User: The target is a DUF59 domain-containing protein from Thermoprotei.

Target sequence: MASLINEAIELYNRFRAPEAKAKLVKIERDKVYVLFEGTFCETCGINDWVEDFKYVLEDLNAKAELEGILEPADGSEHVRIGIFKIKS

Starting nanobody, numbered sequentially along the chain: QVQLVESGGGLVQAGGSLRLSCAASESLSSFNYVGWFRQAPGPEREFVATIEIELGFAYYRNSVKGRFTISRDNAKNTVYLQMNNMKPEDTAVYYCAATRRHPLDREGEFDYWGQGTQVTVSS

Predicted starting complex, target first:
Amino acid sequence: MASLINEAIELYNRFRAPEAKAKLVKIERDKVYVLFEGTFCETCGINDWVEDFKYVLEDLNAKAELEGILEPADGSEHVRIGIFKIKS
Amino acid sequence: QVQLVESGGGLVQAGGSLRLSCAASESLSSFNYVGWFRQAPGPEREFVATIEIELGFAYYRNSVKGRFTISRDNAKNTVYLQMNNMKPEDTAVYYCAATRRHPLDREGEFDYWGQGTQVTVSS
Repeated sequence: MASLINEAIELYNRFRAPEAKAKLVKIERDKVYVLFEGTFCETCGINDWVEDFKYVLEDLNAKAELEGILEPADGSEHVRIGIFKIKS
Repeated sequence: QVQLVESGGGLVQAGGSLRLSCAASESLSSFNYVGWFRQAPGPEREFVATIEIELGFAYYRNSVKGRFTISRDNAKNTVYLQMNNMKPEDTAVYYCAATRRHPLDREGEFDYWGQGTQVTVSS
């Protein structure tokens, strides 16, 4: 699991940085928490930038679903955490 | 035995604000998520907000985004729900819930529940 996720992060960052950068936060069983930092389009694009990681995983032949996007409680708007459930 | 005690409910006029508190009988760090659900007369209980305790990151029901803020104070073992710009449709019994699992917003995966506190928004 961890090597697959690290490969996905490297691929994501190659094509989306500096507008969005991904960093592994933690893996809890089949749930992967990934931090996304960037300028994004804060009114129209943040969720799409986070969801793109699911498609990167699919390109690496992993089945994943985006379960949700967490926001920092202190109101910062340039970071998000995506929670991805890895299937199979 | 884990206990969750809600406080801060009451009557407020539309456009007003209330802050709910949920005091836990043990350290918040023993839970992965703590959050709020609400139940109005007739409709099913619905998710309001949750906070992932380790990271301090939150997840909200879309209808409350921008109006409600969930936060935690680990030193006081307390989670707060700041409710601003309240509307009559926010009228409900608000329940604090906690879990050591990873439900995000799934009610059935929250294992510990408070008794509820009534919030009423008058027009």

All structures and binding outcomes here come from computation, with no experimental measurement behind them.

What does the binder mutation D105R do?

Model: Asp105, in CDR3, has no steady contact with the target. Even so, the mutant is far less likely to bind, by the model, and has no reliable docked position. The contacts don't explain why.

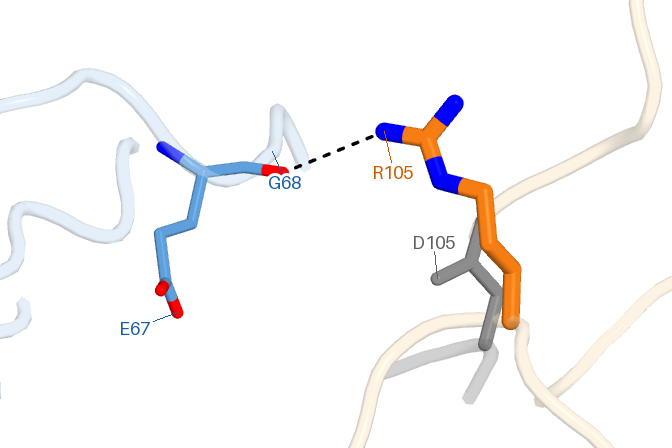
D105R near the target's Glu67 and Gly68, with the old side chain gray, the new one orange and target residues blue. Throughout, dashed lines are the polar contacts of just the one model drawn; the text counts only contacts that most of the models share.

User: What about H102F?

Model: The binder's His102, in CDR3, rests against the target's Glu28 and hydrogen-bonds to its Tyr33 and, through a backbone bond, Lys31. The mutation is expected to hurt badly. Phe102 lies against Glu28 and Tyr33 but makes neither hydrogen bond, which may be the cost in this setting.

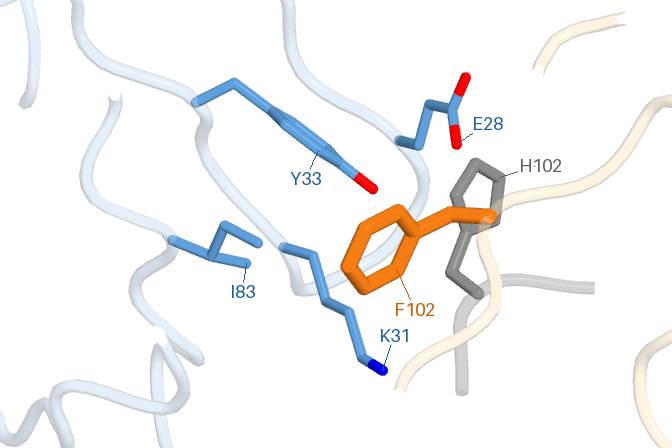
H102F with the target's Glu28, Lys31, Tyr33 and Ile83.

User: And L55M?

Model: Leu55, in CDR2, sits against the target's Val25 and Tyr33. Predicted binding becomes much less likely, and the model cannot place the mutant with confidence. Methionine's long, flexible chain may suit this patch less well than a compact, branched one.

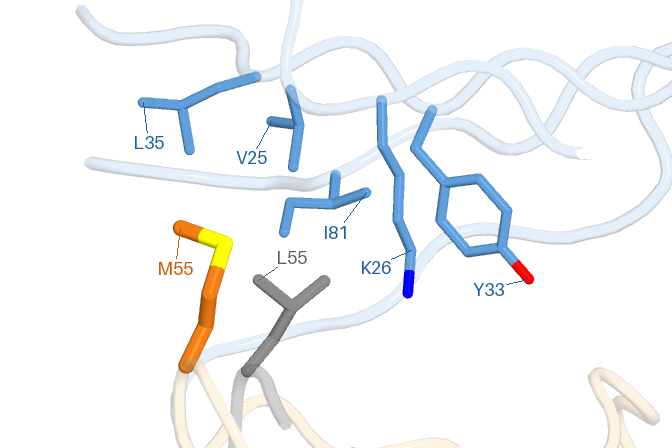
L55M with the target's Val25, Lys26 and Tyr33.

User: What happens with E52D, G56N and H102F together?

Model: In CDR2, Glu52 forms a salt bridge with the target's Lys26, and Gly56 pairs backbone to backbone with its Ala73. His102 touches the target's Glu28, Lys31 and Tyr33. This mutant is more likely to bind, by the model, and becomes the best design so far.

Asp52 and Asn56 preserve the old interactions, while Phe102 keeps Glu28 and the backbone bond to Lys31. The binder's Leu55 gains contact with Lys26, and its Leu104 with Ile83. Since H102F alone is unfavorable, the CDR2 changes probably compensate, though neither can be singled out.

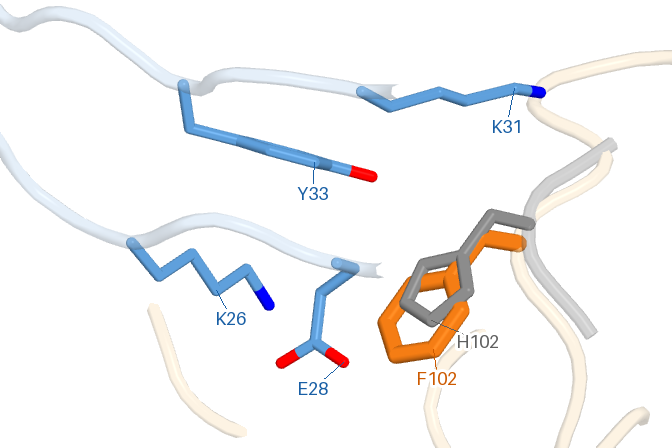
H102F with the target's Lys26, Glu28, Lys31 and Tyr33.

User: How does D105R fare on this new background?

Model: Asp105 still makes no lasting target contact. Again the mutation is expected to hurt greatly, leaving no dependable pose. Aspartate may support the loop's shape, or extra positive charge may be unwelcome.

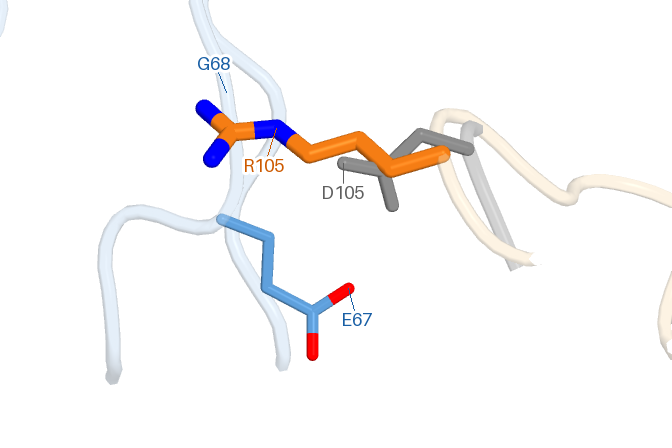
D105R beside the target's Glu67 and Gly68.

User: What does F57L do?

Model: Phe57, in CDR2, nestles among the target's Leu70, Glu71, Pro72, Val79, Arg80 and Ile81. With leucine, the design is far less likely to bind, by the model, and its placement is uncertain. The smaller side chain probably cannot fill this largely hydrophobic site.

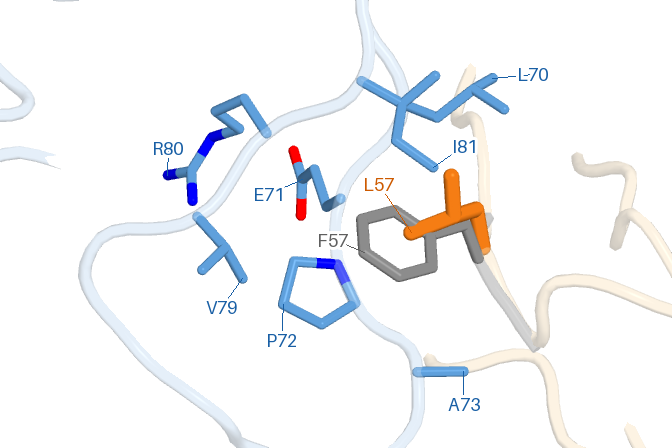
F57L, overlaid on the earlier design's pose, with the target's Leu70, Pro72, Val79 and Ile81.

User: What about combining A58T, F102D and L104F?

Model: Ala58 pairs its backbone with the target's Glu71, Phe102 touches Glu28 and Lys31, and Leu104 lies against Glu67 and Ile83. Together the mutations are expected to hurt severely.

Thr58 adds a hydrogen bond to Glu71's backbone and touches Ala73, and Phe104 also reaches Gly68 and Leu70. Asp102 hydrogen-bonds to the target's Tyr33 but brings negative charge close to Glu28. The binder's Glu54 and Leu55 lose Lys26, and its Tyr60 loses Glu71. Repulsion is a plausible cause, but no mutation is isolated.

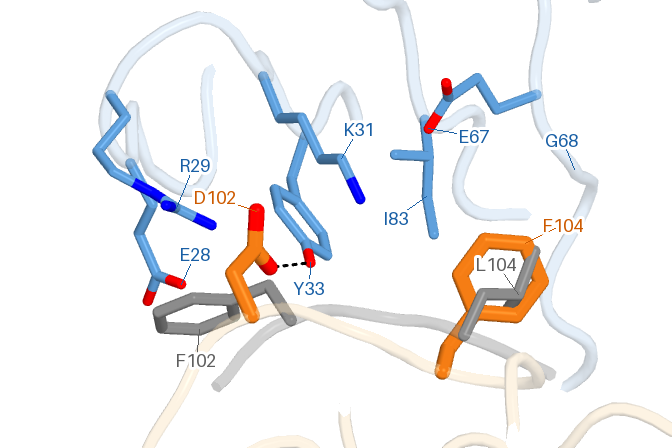
L104F and F102D with the target's Glu28, Tyr33, Glu67, Gly68 and Ile83.

User: And N56S?

Model: Asn56 makes a backbone hydrogen bond with the target's Ala73. The mutant is less likely to bind, by the model. Ser56 retains that bond, but the binder's Leu55 loses Lys26, so asparagine may help position the loop.

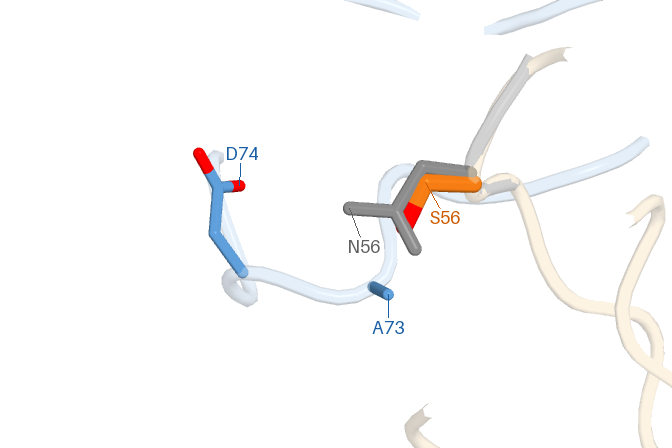
N56S beside the target's Ala73 and Asp74.

User: How do Y33A, F57Y and F102Y do together?

Model: The binder's Tyr33, in CDR1, hydrogen-bonds to the target's own Tyr33. Phe57 occupies the site around Leu70 and Ile81, and Phe102 touches Glu28 and Lys31. The combination is expected to hurt a great deal.

Ala33 has no stable contact, while Tyr57 keeps phenylalanine's neighbors. Tyr102 gains a hydrogen bond to Glu28 but drops the one to Lys31, and Leu55 loses Lys26. Removing the ring at 33 may matter, though the effects cannot be separated.

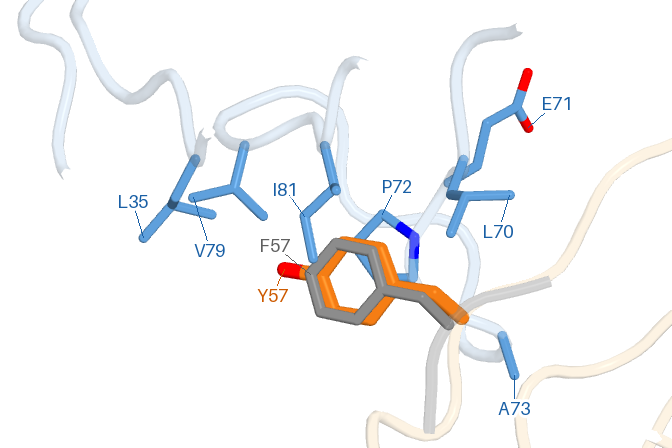
F57Y with the target's Leu35, Leu70, Pro72, Val79 and Ile81.

User: What does E54L do?

Model: Glu54, in CDR2, forms a salt bridge with the target's Lys26. Leucine here makes binding less likely, by the model. It finds no steady partner, and Leu55 also parts from Lys26. A greasy side chain probably suits this polar spot poorly.

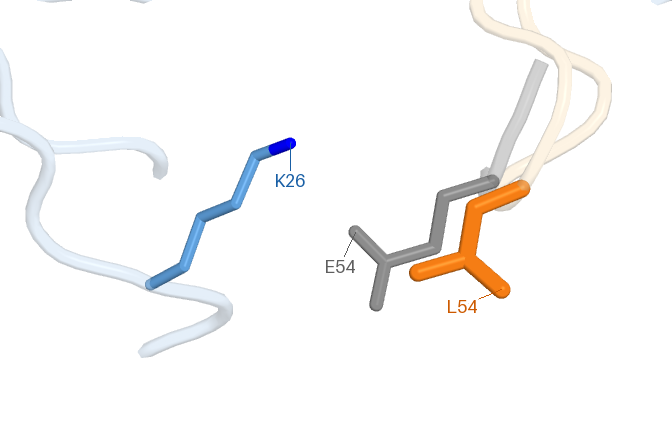
E54L beside the target's Lys26.

User: And L55I?

Model: Leu55 now rests on the target's Val25 and Lys26. The mutation is expected to make little difference, so leucine stays. Ile55 keeps only Lys26, but its similar size and branching apparently suffice.

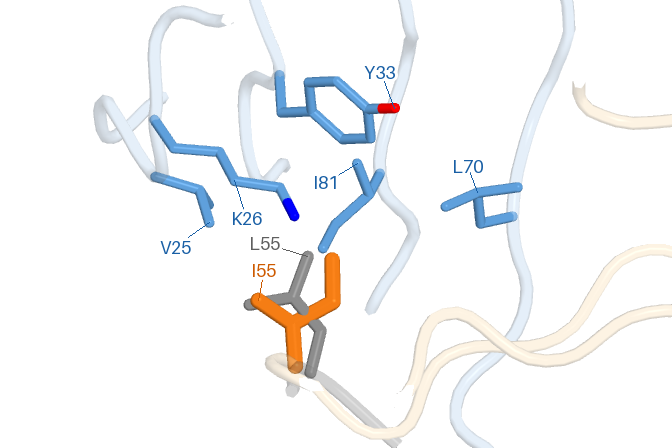
L55I with the target's Val25, Lys26 and Tyr33.

User: What about A58H?

Model: Ala58 shares a backbone hydrogen bond with the target's Glu71. This mutant is much less likely to bind, by the model, and no trustworthy pose emerges. A bulky ring may keep the two backbones from pairing.

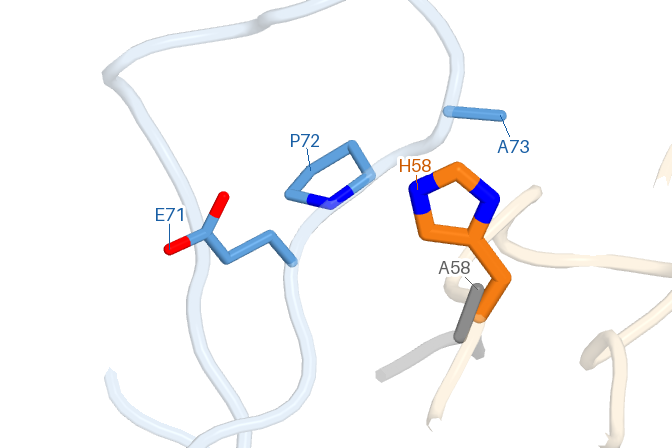
A58H with the target's Glu71, Pro72 and Ala73.

User: What happens with P103G?

Model: Pro103, in CDR3, only grazes the target's Lys31. The mutation is expected to help, and this mutant is now the best design so far.

Gly103 has no steady contact itself. The binder's Phe102 trades Glu28 and its backbone bond for packing against Lys31 and Ile83, Leu104 leaves Ile83, and Glu54 comes near the like-charged Glu28. Glycine's flexibility probably lets the loop settle in a way that outweighs these costs.

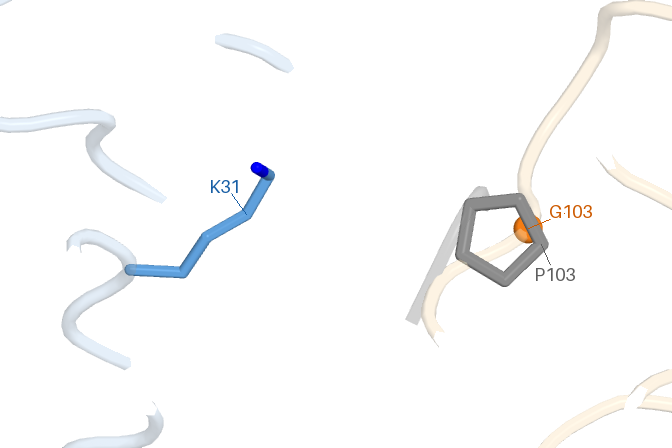
P103G beside the target's Lys31.

User: And D111V?

Model: Asp111, in CDR3, makes no consistent target contact. The mutant is about as likely to bind, by the model, and is not kept. Valine also stays clear of the target, which probably explains the indifference.

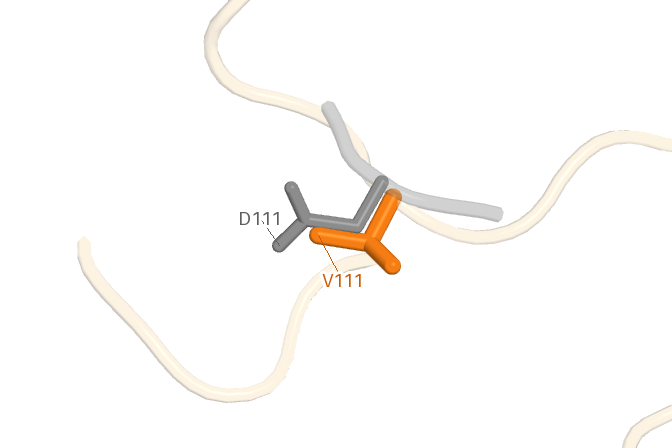
D111V, with no target residue close enough to draw.

User: What does Y33W do?

Model: The binder's Tyr33 hydrogen-bonds to the target's Tyr33. Tryptophan makes binding more likely, by the model, and joins the best design so far. Trp33 gives up the hydrogen bond but lies against the target's Tyr33, Leu70 and Ile83, while the binder's Leu104 gains Glu67. The larger ring probably covers this hydrophobic strand surface better.

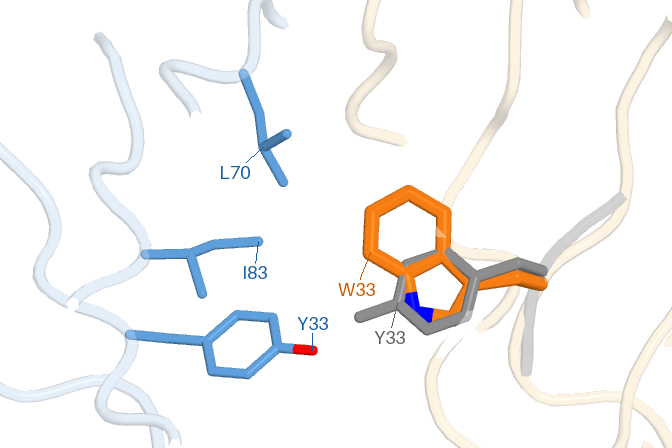
Y33W with the target's Tyr33, Leu70 and Ile83.

User: How about F102Y alone?

Model: Phe102 sits against the target's Lys31 and Ile83. The mutation is expected to be roughly neutral, and phenylalanine remains. Tyr102 keeps both contacts and hydrogen-bonds to Glu67. The binder's Arg106 gains a salt bridge with Glu67 but approaches the positive Lys31, so gains and costs may cancel.

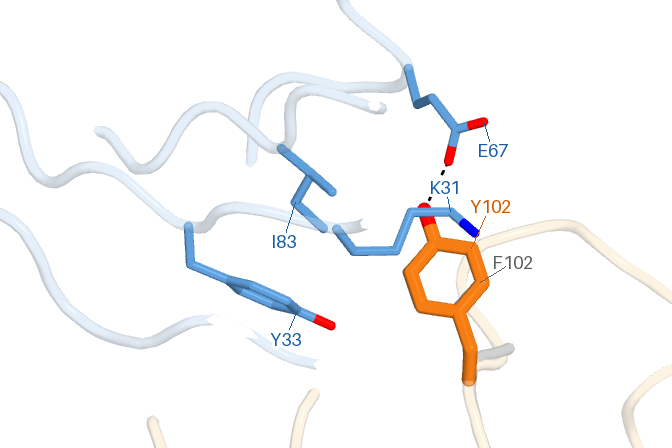
F102Y with the target's Lys31, Glu67 and Ile83.

User: And E54Q?

Model: Glu54 pairs with the target's Lys26 and lies near its Glu28. Predicted binding hardly changes, so glutamate is retained. Gln54 has no steady contact, though losing the charge may also relieve repulsion. Given leucine's result on an earlier background, polarity may matter more here than the salt bridge.

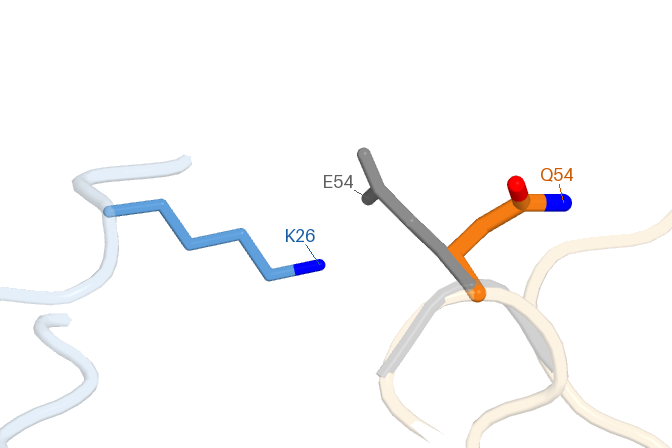
E54Q beside the target's Lys26.

User: What about L55W, N56V and L104Y together?

Model: Leu55 touches the target's Val25, Lys26 and Tyr33, Asn56 bonds to the backbone of Ala73, and Leu104 rests on Glu67. The set is expected to hurt heavily, and the model finds no convincing arrangement. Tryptophan may crowd its site, or valine may strain the CDR2 turn, but the blame cannot be assigned.

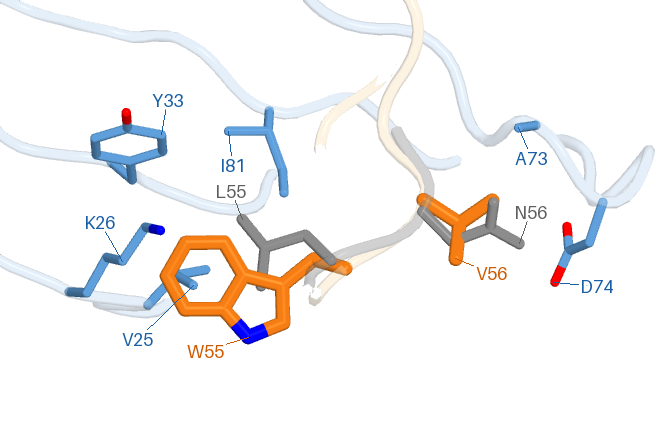
L55W and N56V, overlaid on the earlier design's pose, with the target's Val25, Lys26, Tyr33 and Ala73.

User: Which design is best overall, and what does this target want?

Model: The best carries Y33W, E52D, G56N, H102F and P103G. By the model, it is far more likely to bind than the starting nanobody, and its interface is predicted confidently.

Final sequence: QVQLVESGGGLVQAGGSLRLSCAASESLSSFNWVGWFRQAPGPEREFVATIDIELNFAYYRNSVKGRFTISRDNAKNTVYLQMNNMKPEDTAVYYCAATRRFGLDREGEFDYWGQGTQVTVSS

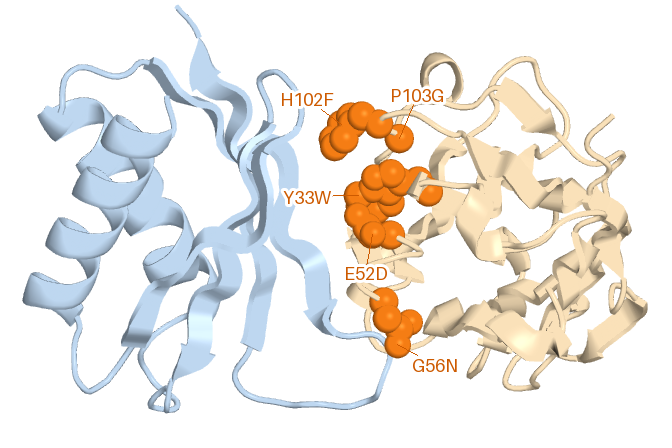
The final complex, with the target pale blue, the binder pale orange and side chains that differ from the start as orange spheres.

The predictions favor aromatic rings on the target's hydrophobic strands: Phe57 among Leu35, Leu70, Pro72, Val79 and Ile81, and Trp33 over Tyr33, Leu70 and Ile83. CDR2 pairs its backbone with the target's Ala73 and Glu71, through Asn56 and a small Ala58, while the binder's Tyr59 and Tyr60 cover the stretch from Gly68 to Glu71.

Around the target's Lys26, they favor an acid at 52, a polar residue at 54 and leucine or isoleucine at 55. In CDR3, phenylalanine or tyrosine at 102 suits Lys31 and Ile83 once the CDR2 changes and a flexible Gly103 are present.

They disfavor leucine at 54 or 57, methionine at 55, serine at 56, histidine at 58, H102F on its own, and arginine at 105, even though Asp105 has no steady hold on the target.